User: The target is a 4-fold beta flower domain-containing protein from Sphingomonadales, and the binder is a 92-residue minibinder.

Target: MRAYTARMADCIYTSDGQPQGFRLSGHIYALDGKPIGRVFAEKAYRLDGTYVGAVVNNMVVDKPNVSRRSMPAAPPPAPAVPPHGLASRRPVCESFPDCFDLLLDKAPDPA

Starting design: SKIYRRLRDIAKKELKKIAEDEDFSNEEIFEVLYYFLNAFIYGFMSPAELKKDMIDFFKDEEEENPEFKLSEKNIEKIMKILEKLAKVLKNQ

This is the structural model for those sequences.
Amino acid sequence: MRAYTARMADCIYTSDGQPQGFRLSGHIYALDGKPIGRVFAEKAYRLDGTYVGAVVNNMVVDKPNVSRRSMPAAPPPAPAVPPHGLASRRPVCESFPDCFDLLLDKAPDPA
Amino acid sequence: SKIYRRLRDIAKKELKKIAEDEDFSNEEIFEVLYYFLNAFIYGFMSPAELKKDMIDFFKDEEEENPEFKLSEKNIEKIMKILEKLAKVLKNQ
Repeated sequence: MRAYTARMADCIYTSDGQPQGFRLSGHIYALDGKPIGRVFAEKAYRLDGTYVGAVVNNMVVDKPNVSRRSMPAAPPPAPAVPPHGLASRRPVCESFPDCFDLLLDKAPDPA
Repeated sequence: SKIYRRLRDIAKKELKKIAEDEDFSNEEIFEVLYYFLNAFIYGFMSPAELKKDMIDFFKDEEEENPEFKLSEKNIEKIMKILEKLAKVLKNQ
């Protein structure tokens, strides 16, 4: 196993503009570099393959009228080097509901 | 382990041949196909399950994004990759 050397990471934000993770080479990571999900066709999936939501404007959101087909599980990628200096961004006023937290093992947001 | 790395390397190499020959250069299609092959390699799918799930995934995605079209010829070539991977796995 080998830590993945970051090339260009895209921060993943809440609709409030807060960093929650980052996207690198088709995977989603928590801010500490732990792999938590995958991206295919601009859709986010848990590592077990369960569909979570769409990736829109660097957010993971519950977008209507998209296929919610899950994928099979696969082994997680190696951890990534945590990024430094991630700043908040301007909130997005008319976003679909955030669902990034559904990538985490146990704590879906009750919203 | 070294056998899973070898299987992943074979899968990636064979997918590259298909991508070059068929000119399906959409990187997301390549990554999805490679993901399905990894699901087989690590024992999460049988060949029959992979074929069905792969076809269903691309049918659903094609409705949203026509670039995600996968021809019957491509499907046949991918199933031949599975046969090669299965042979390598049995010979370990």

How does the binder sit?

Expert: All structures and binding effects here are computed from modelled interfaces, not measured. The binder's helix 2 lies against target F40 and the loop from M71 to P75. The acidic residues of its helix 3 pair with target K43 and R69.

User: The first trial makes the substitutions F36L and A39E. Binder F36 rests on target M71 and P72, and binder A39 on P72. Is the interaction likely to be reinforced?

Expert: No, it is likely to be severely undermined. No reliable pose emerges. Shrinking an aromatic side chain and adding a charge may both suit this nonpolar patch poorly.

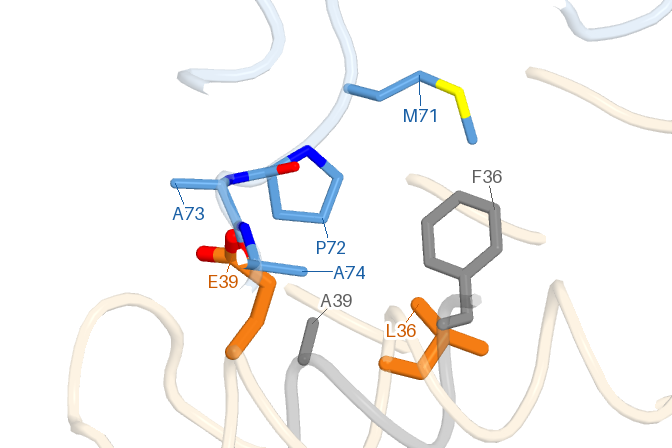
A39E and F36L near target M71 to A74, laid onto the earlier pose, with old side chains gray, new ones orange and target residues blue. Only one of the repeated predictions is pictured each time, with dashes for its possible hydrogen bonds; the text counts only contacts that most of the models share.

User: Next are E28Y and D60E. Binder E28 sits near the like charge of target E42, while binder D60 hydrogen-bonds to target S67 and forms a salt bridge with R69. Do they strengthen binding?

Expert: No, predicted binding gets much weaker. The binder's placement is uncertain, so neither substitution can be singled out.

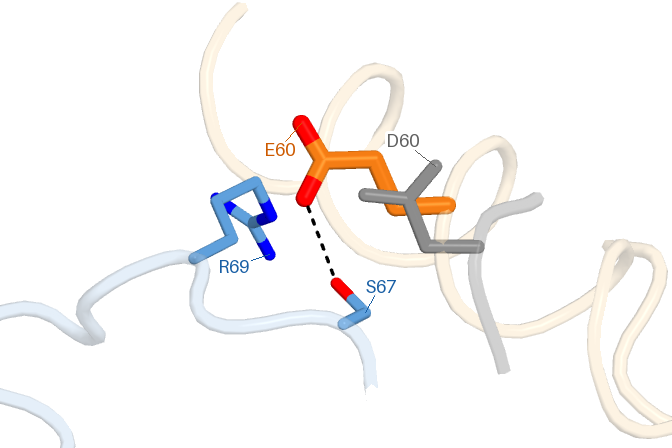
D60E beside target S67 and R69.

User: Binder Y35 touches target R38, F40, M71, P72 and A74, and hydrogen-bonds to the P72 backbone. Binder F68 touches target A41. Characterise the outcome of Y35R with F68I.

Expert: Predicted binding is about unchanged, so the starting design remains the running best. Binder R35 keeps the hydrogen bond but brings a positive charge near target R38, while binder I68 reaches target F40 as well as A41. Neither aromatic ring seems essential.

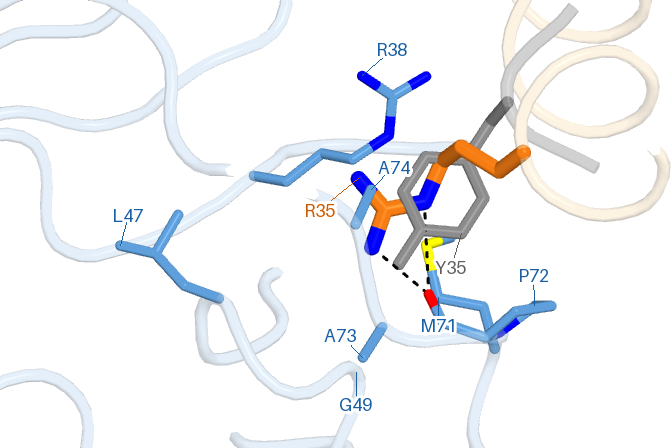
Y35R among target R38 and M71 to A74.

User: Determine whether binding rises after F44Q and D60A. Binder F44 covers target A73 to P75, and binder D60 holds target S67 and R69.

Expert: No, it is predicted to fall. There is no dependable pose, but giving up both a hydrophobic contact and a salt bridge is a plausible cause.

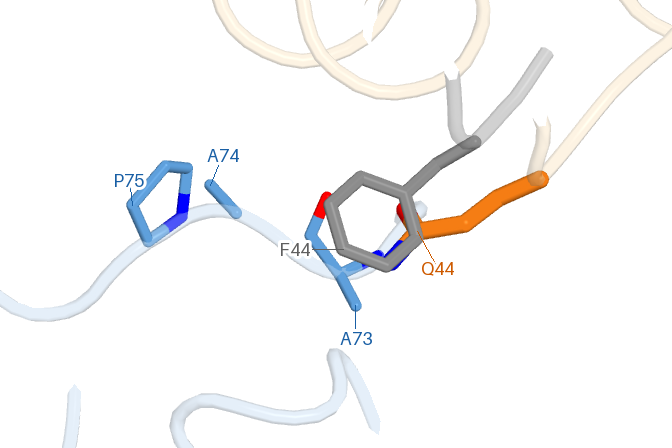
F44Q beside target A73, A74 and P75.

User: Neither binder E27 nor E67 touches the target steadily. Do E27D and E67K hurt binding?

Expert: No, they are predicted to help, and this becomes the running best. Neither new residue makes steady contact, and binder D56 loses its salt bridge to target R69, so the contacts do not explain the gain.

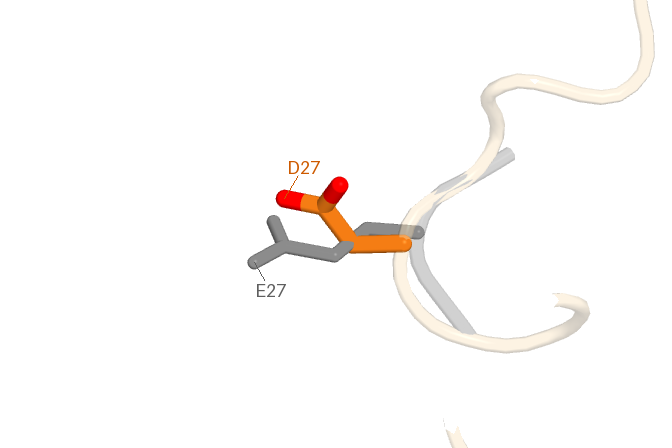
E27D, with no target residue close enough to draw.

User: Binder D60 still holds target S67 and R69. Binder E64 pairs with target K43, touches V66 and hydrogen-bonds to the S67 backbone. Would D60P with E64D hurt the grip?

Expert: Yes, it would greatly weaken predicted binding. No convincing pose is found. Proline lacks a backbone hydrogen-bond donor and may distort helix 3.

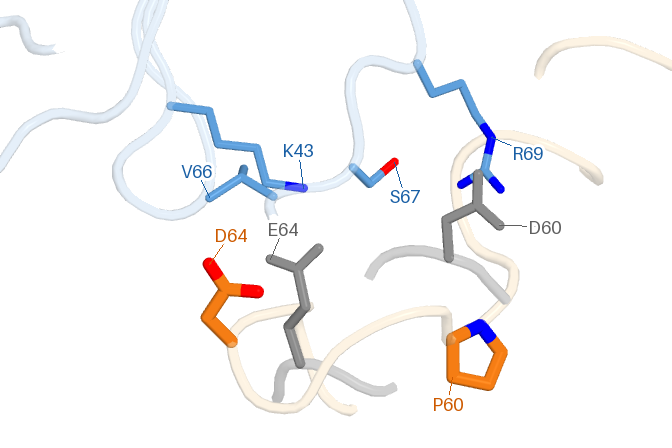
E64D and D60P near target K43, V66, S67 and R69.

User: Is the interaction likely to be reinforced by D60E and E64M, which replace the same two partners of target K43, V66, S67 and R69?

Expert: No, it is likely undermined. Binder E60 keeps the hydrogen bond and salt bridge. Binder M64 leans on target N65 and V66 but loses the K43 salt bridge and the S67 backbone bond, which may be the cost.

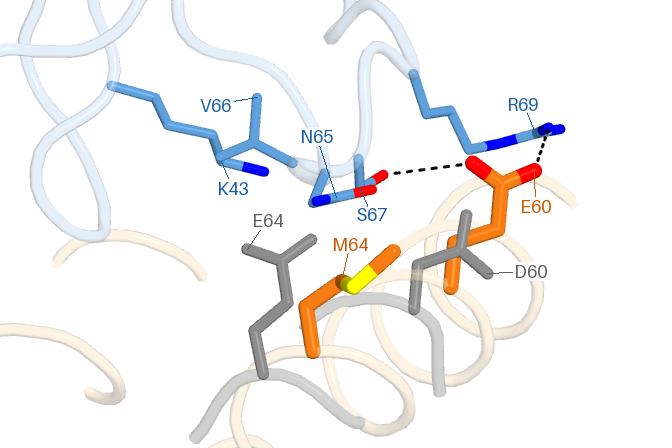
E64M and D60E near target K43, N65, V66, S67 and R69.

User: Binder Y35 spans target R38, F40, M71, P72 and A74, and binder E64 engages target K43, V66 and S67. Do Y35G and E64D strengthen binding?

Expert: Yes, predicted binding strengthens, giving a new running best. Binder G35 only grazes the target, D64 keeps the salt bridge to target K43, and the pose shifts. Binder D27 now hydrogen-bonds to target S25 and binder E28 pairs with target R23, while some contacts with the target's M71 to P75 loop disappear. Removing the ring may let helix 2 settle differently, though the two substitutions cannot be separated.

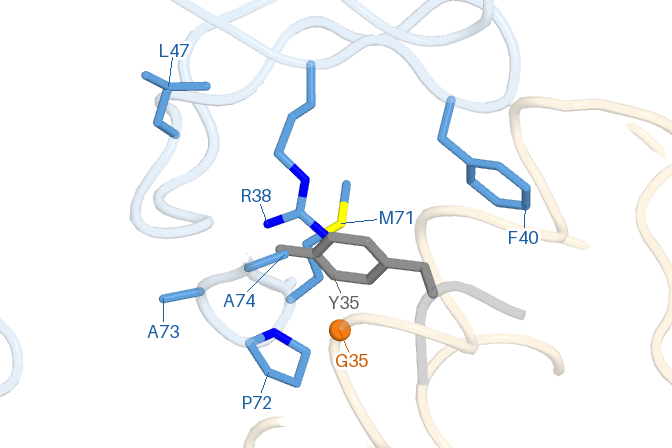
Y35G among target R38, F40 and M71 to A74.

User: Binder G35 skims target R38 and P72 to A74, and binder A39 just brushes P72. Characterise the outcome of G35A with A39L.

Expert: Binding is predicted to be impaired. Both new side chains press on target P72, and binder N38 loses target P75. Extra bulk may hold the helix away from this loop.

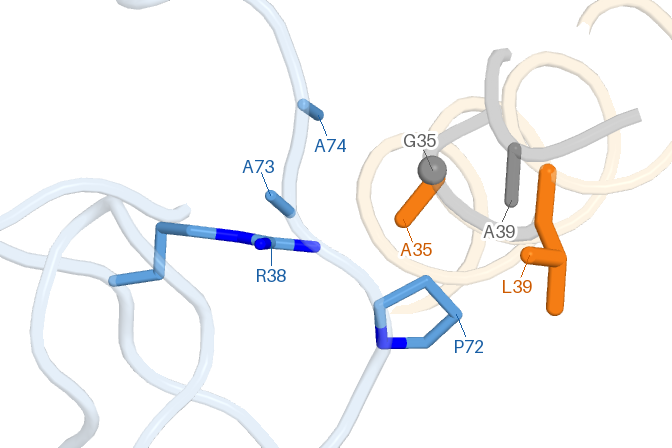
G35A and A39L near target R38 and P72 to A74.

User: Determine whether binding rises after Y4R and F68V. Binder Y4, in helix 1, has no steady contact, while the loop residue F68 now touches target F40 and A41.

Expert: Yes, it is predicted to rise, and both substitutions join the running best. Binder R4 makes no steady contact, and V68 keeps target F40. Binder F24 moves onto target F40 and A41, and binder E31 gains a backbone hydrogen bond with target R38, though binder D60 loses its bond to target S67. The smaller valine may make room for F24.

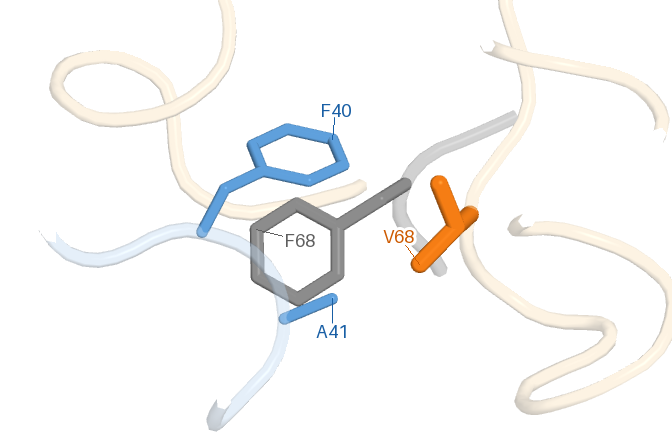
F68V beside target F40 and A41.

User: In helix 3, binder D56 hardly reaches target R69, and binder F58 rests on target F40. Do D56E and F58L hurt binding?

Expert: Yes, predicted binding suffers badly. With no trustworthy pose, lost aromatic packing around target F40 is only a guess.

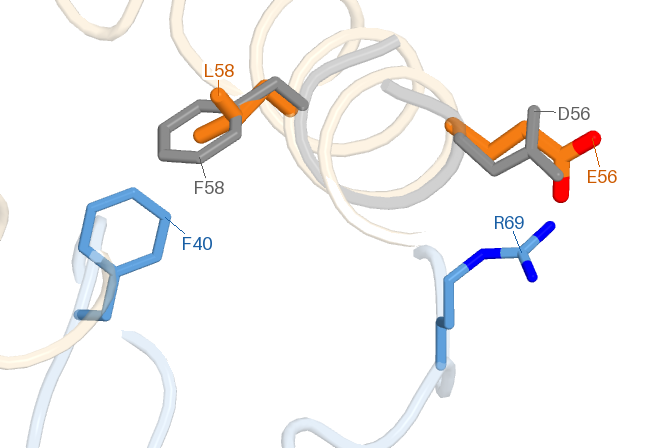
F58L and D56E near target F40 and R69.

User: Binder R8 grazes target P75, as binder D56 does target R69. Would R8Y with D56E hurt the grip?

Expert: Yes, it would sharply weaken predicted binding. Binder Y8 has no steady contact, while E56 gains a salt bridge to target R69. The contacts do not explain the drop. D56E appears in two poor variants, but never alone.

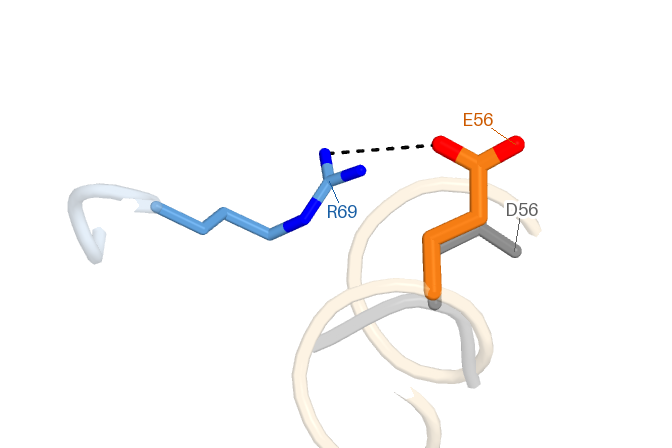
D56E beside target R69.

User: Binder D23, in a loop, has no steady contact, and binder Y34 lies on target P75. Is the interaction likely to be reinforced by D23G and Y34L?

Expert: No, it is likely to be heavily undermined. Binder L34 still touches target P75 and G23 makes no steady contact, but binder F24 loses target A41 and binder F57 loses target S70. Glycine may loosen the loop carrying F24, and leucine may suit proline less well than an aromatic ring does.

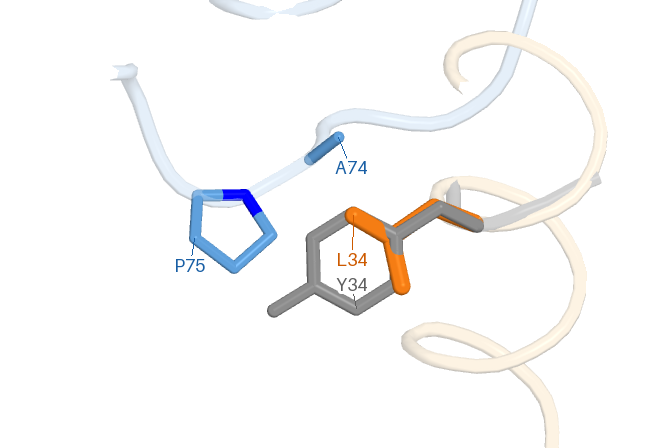
Y34L beside target A74 and P75.

User: Binder I29 touches target F40, and binder D64 now engages target K43, V66 and the S67 backbone. Do I29D and D64E strengthen binding?

Expert: No, predicted binding gets far weaker. Binder E64 keeps those contacts, but D29 scarcely reaches target F40. Binder F24 loses target F40 and A41, and binder E31 loses its bond to target R38. A charge in this hydrophobic cluster is the likelier culprit.

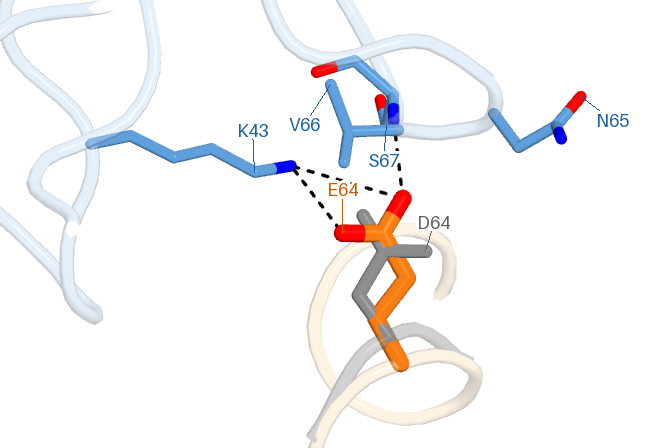
D64E near target K43, N65, V66 and S67.

User: Binder F57 contacts target F40 and R69 to M71. Binder E61 touches target F40 and pairs with K43. Characterise the outcome of F57L with E61M.

Expert: The prediction is impaired binding. Binder L57 loses target S70 and M71, and binder M61 adds target A41 but gives up the salt bridge. Binder D60 regains target S67, which apparently cannot offset the lost reach and charge pairing.

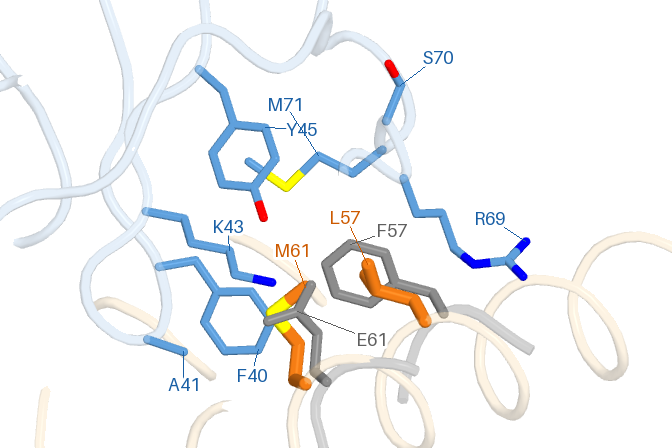
E61M and F57L among target F40, A41, K43 and R69 to M71.

User: Determine whether binding rises after F36V and D60L. Binder F36 rests on target P72, and binder D60 pairs with target R69.

Expert: No, it is predicted to fall steeply. Binder V36 has no steady contact, and L60 touches target R69 without a salt bridge. Binder F24 also leaves target F40 and A41. Valine seems too short, and leucine cannot complement the charge.

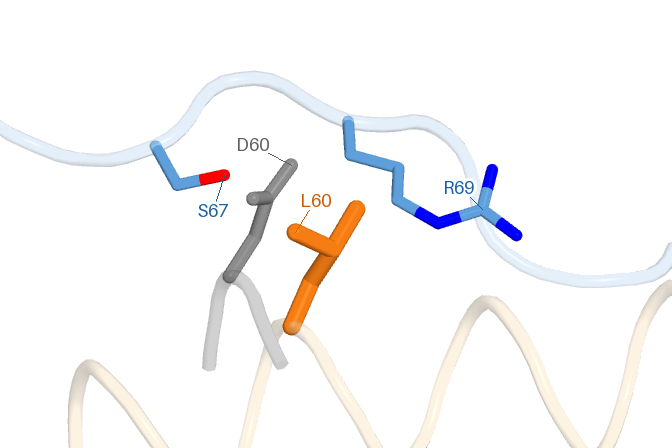
D60L beside target S67 and R69.

User: Which design is best overall?

Expert: The one from the tenth trial, carrying Y4R, E27D, Y35G, E64D, E67K and F68V. It is predicted to bind far better than the start, with a confidently modelled interface.

Final design: SKIRRRLRDIAKKELKKIAEDEDFSNDEIFEVLYGFLNAFIYGFMSPAELKKDMIDFFKDEEEDNPKVKLSEKNIEKIMKILEKLAKVLKNQ

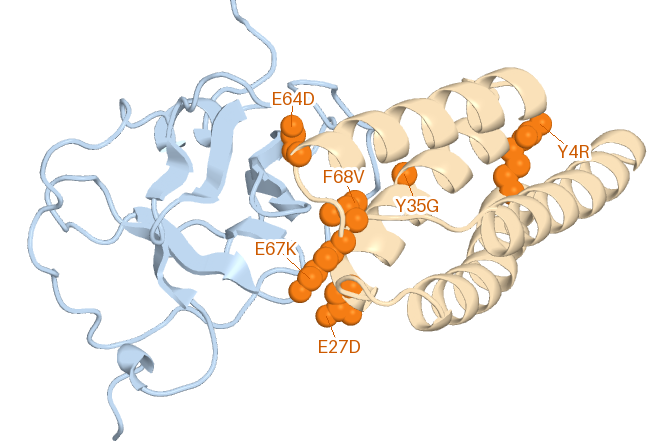
The final complex, with the target pale blue, the binder pale orange and side chains that differ from the start as orange spheres.

User: What does this target want from a binder?

Expert: The predictions favor a hydrophobic cluster around target F40, built from binder F24, I29, V32, F57, F58 and a small V68. They favor aromatic rings at binder 34 and 36 against target P75 and P72, with small residues at binder 35 and 39. Acidic side chains suit the rim, where binder E28 meets target R23, binder D60 meets target R69, and binder E61 and D64 meet target K43.

They disfavor a charge at binder 29 or 39, smaller side chains at 34, 36, 57 or 58, glutamate at 56, and uncharged residues at 61 or 64. Every variant replacing binder D60 also fares worse. Because the substitutions come in pairs, each of these preferences remains an inference.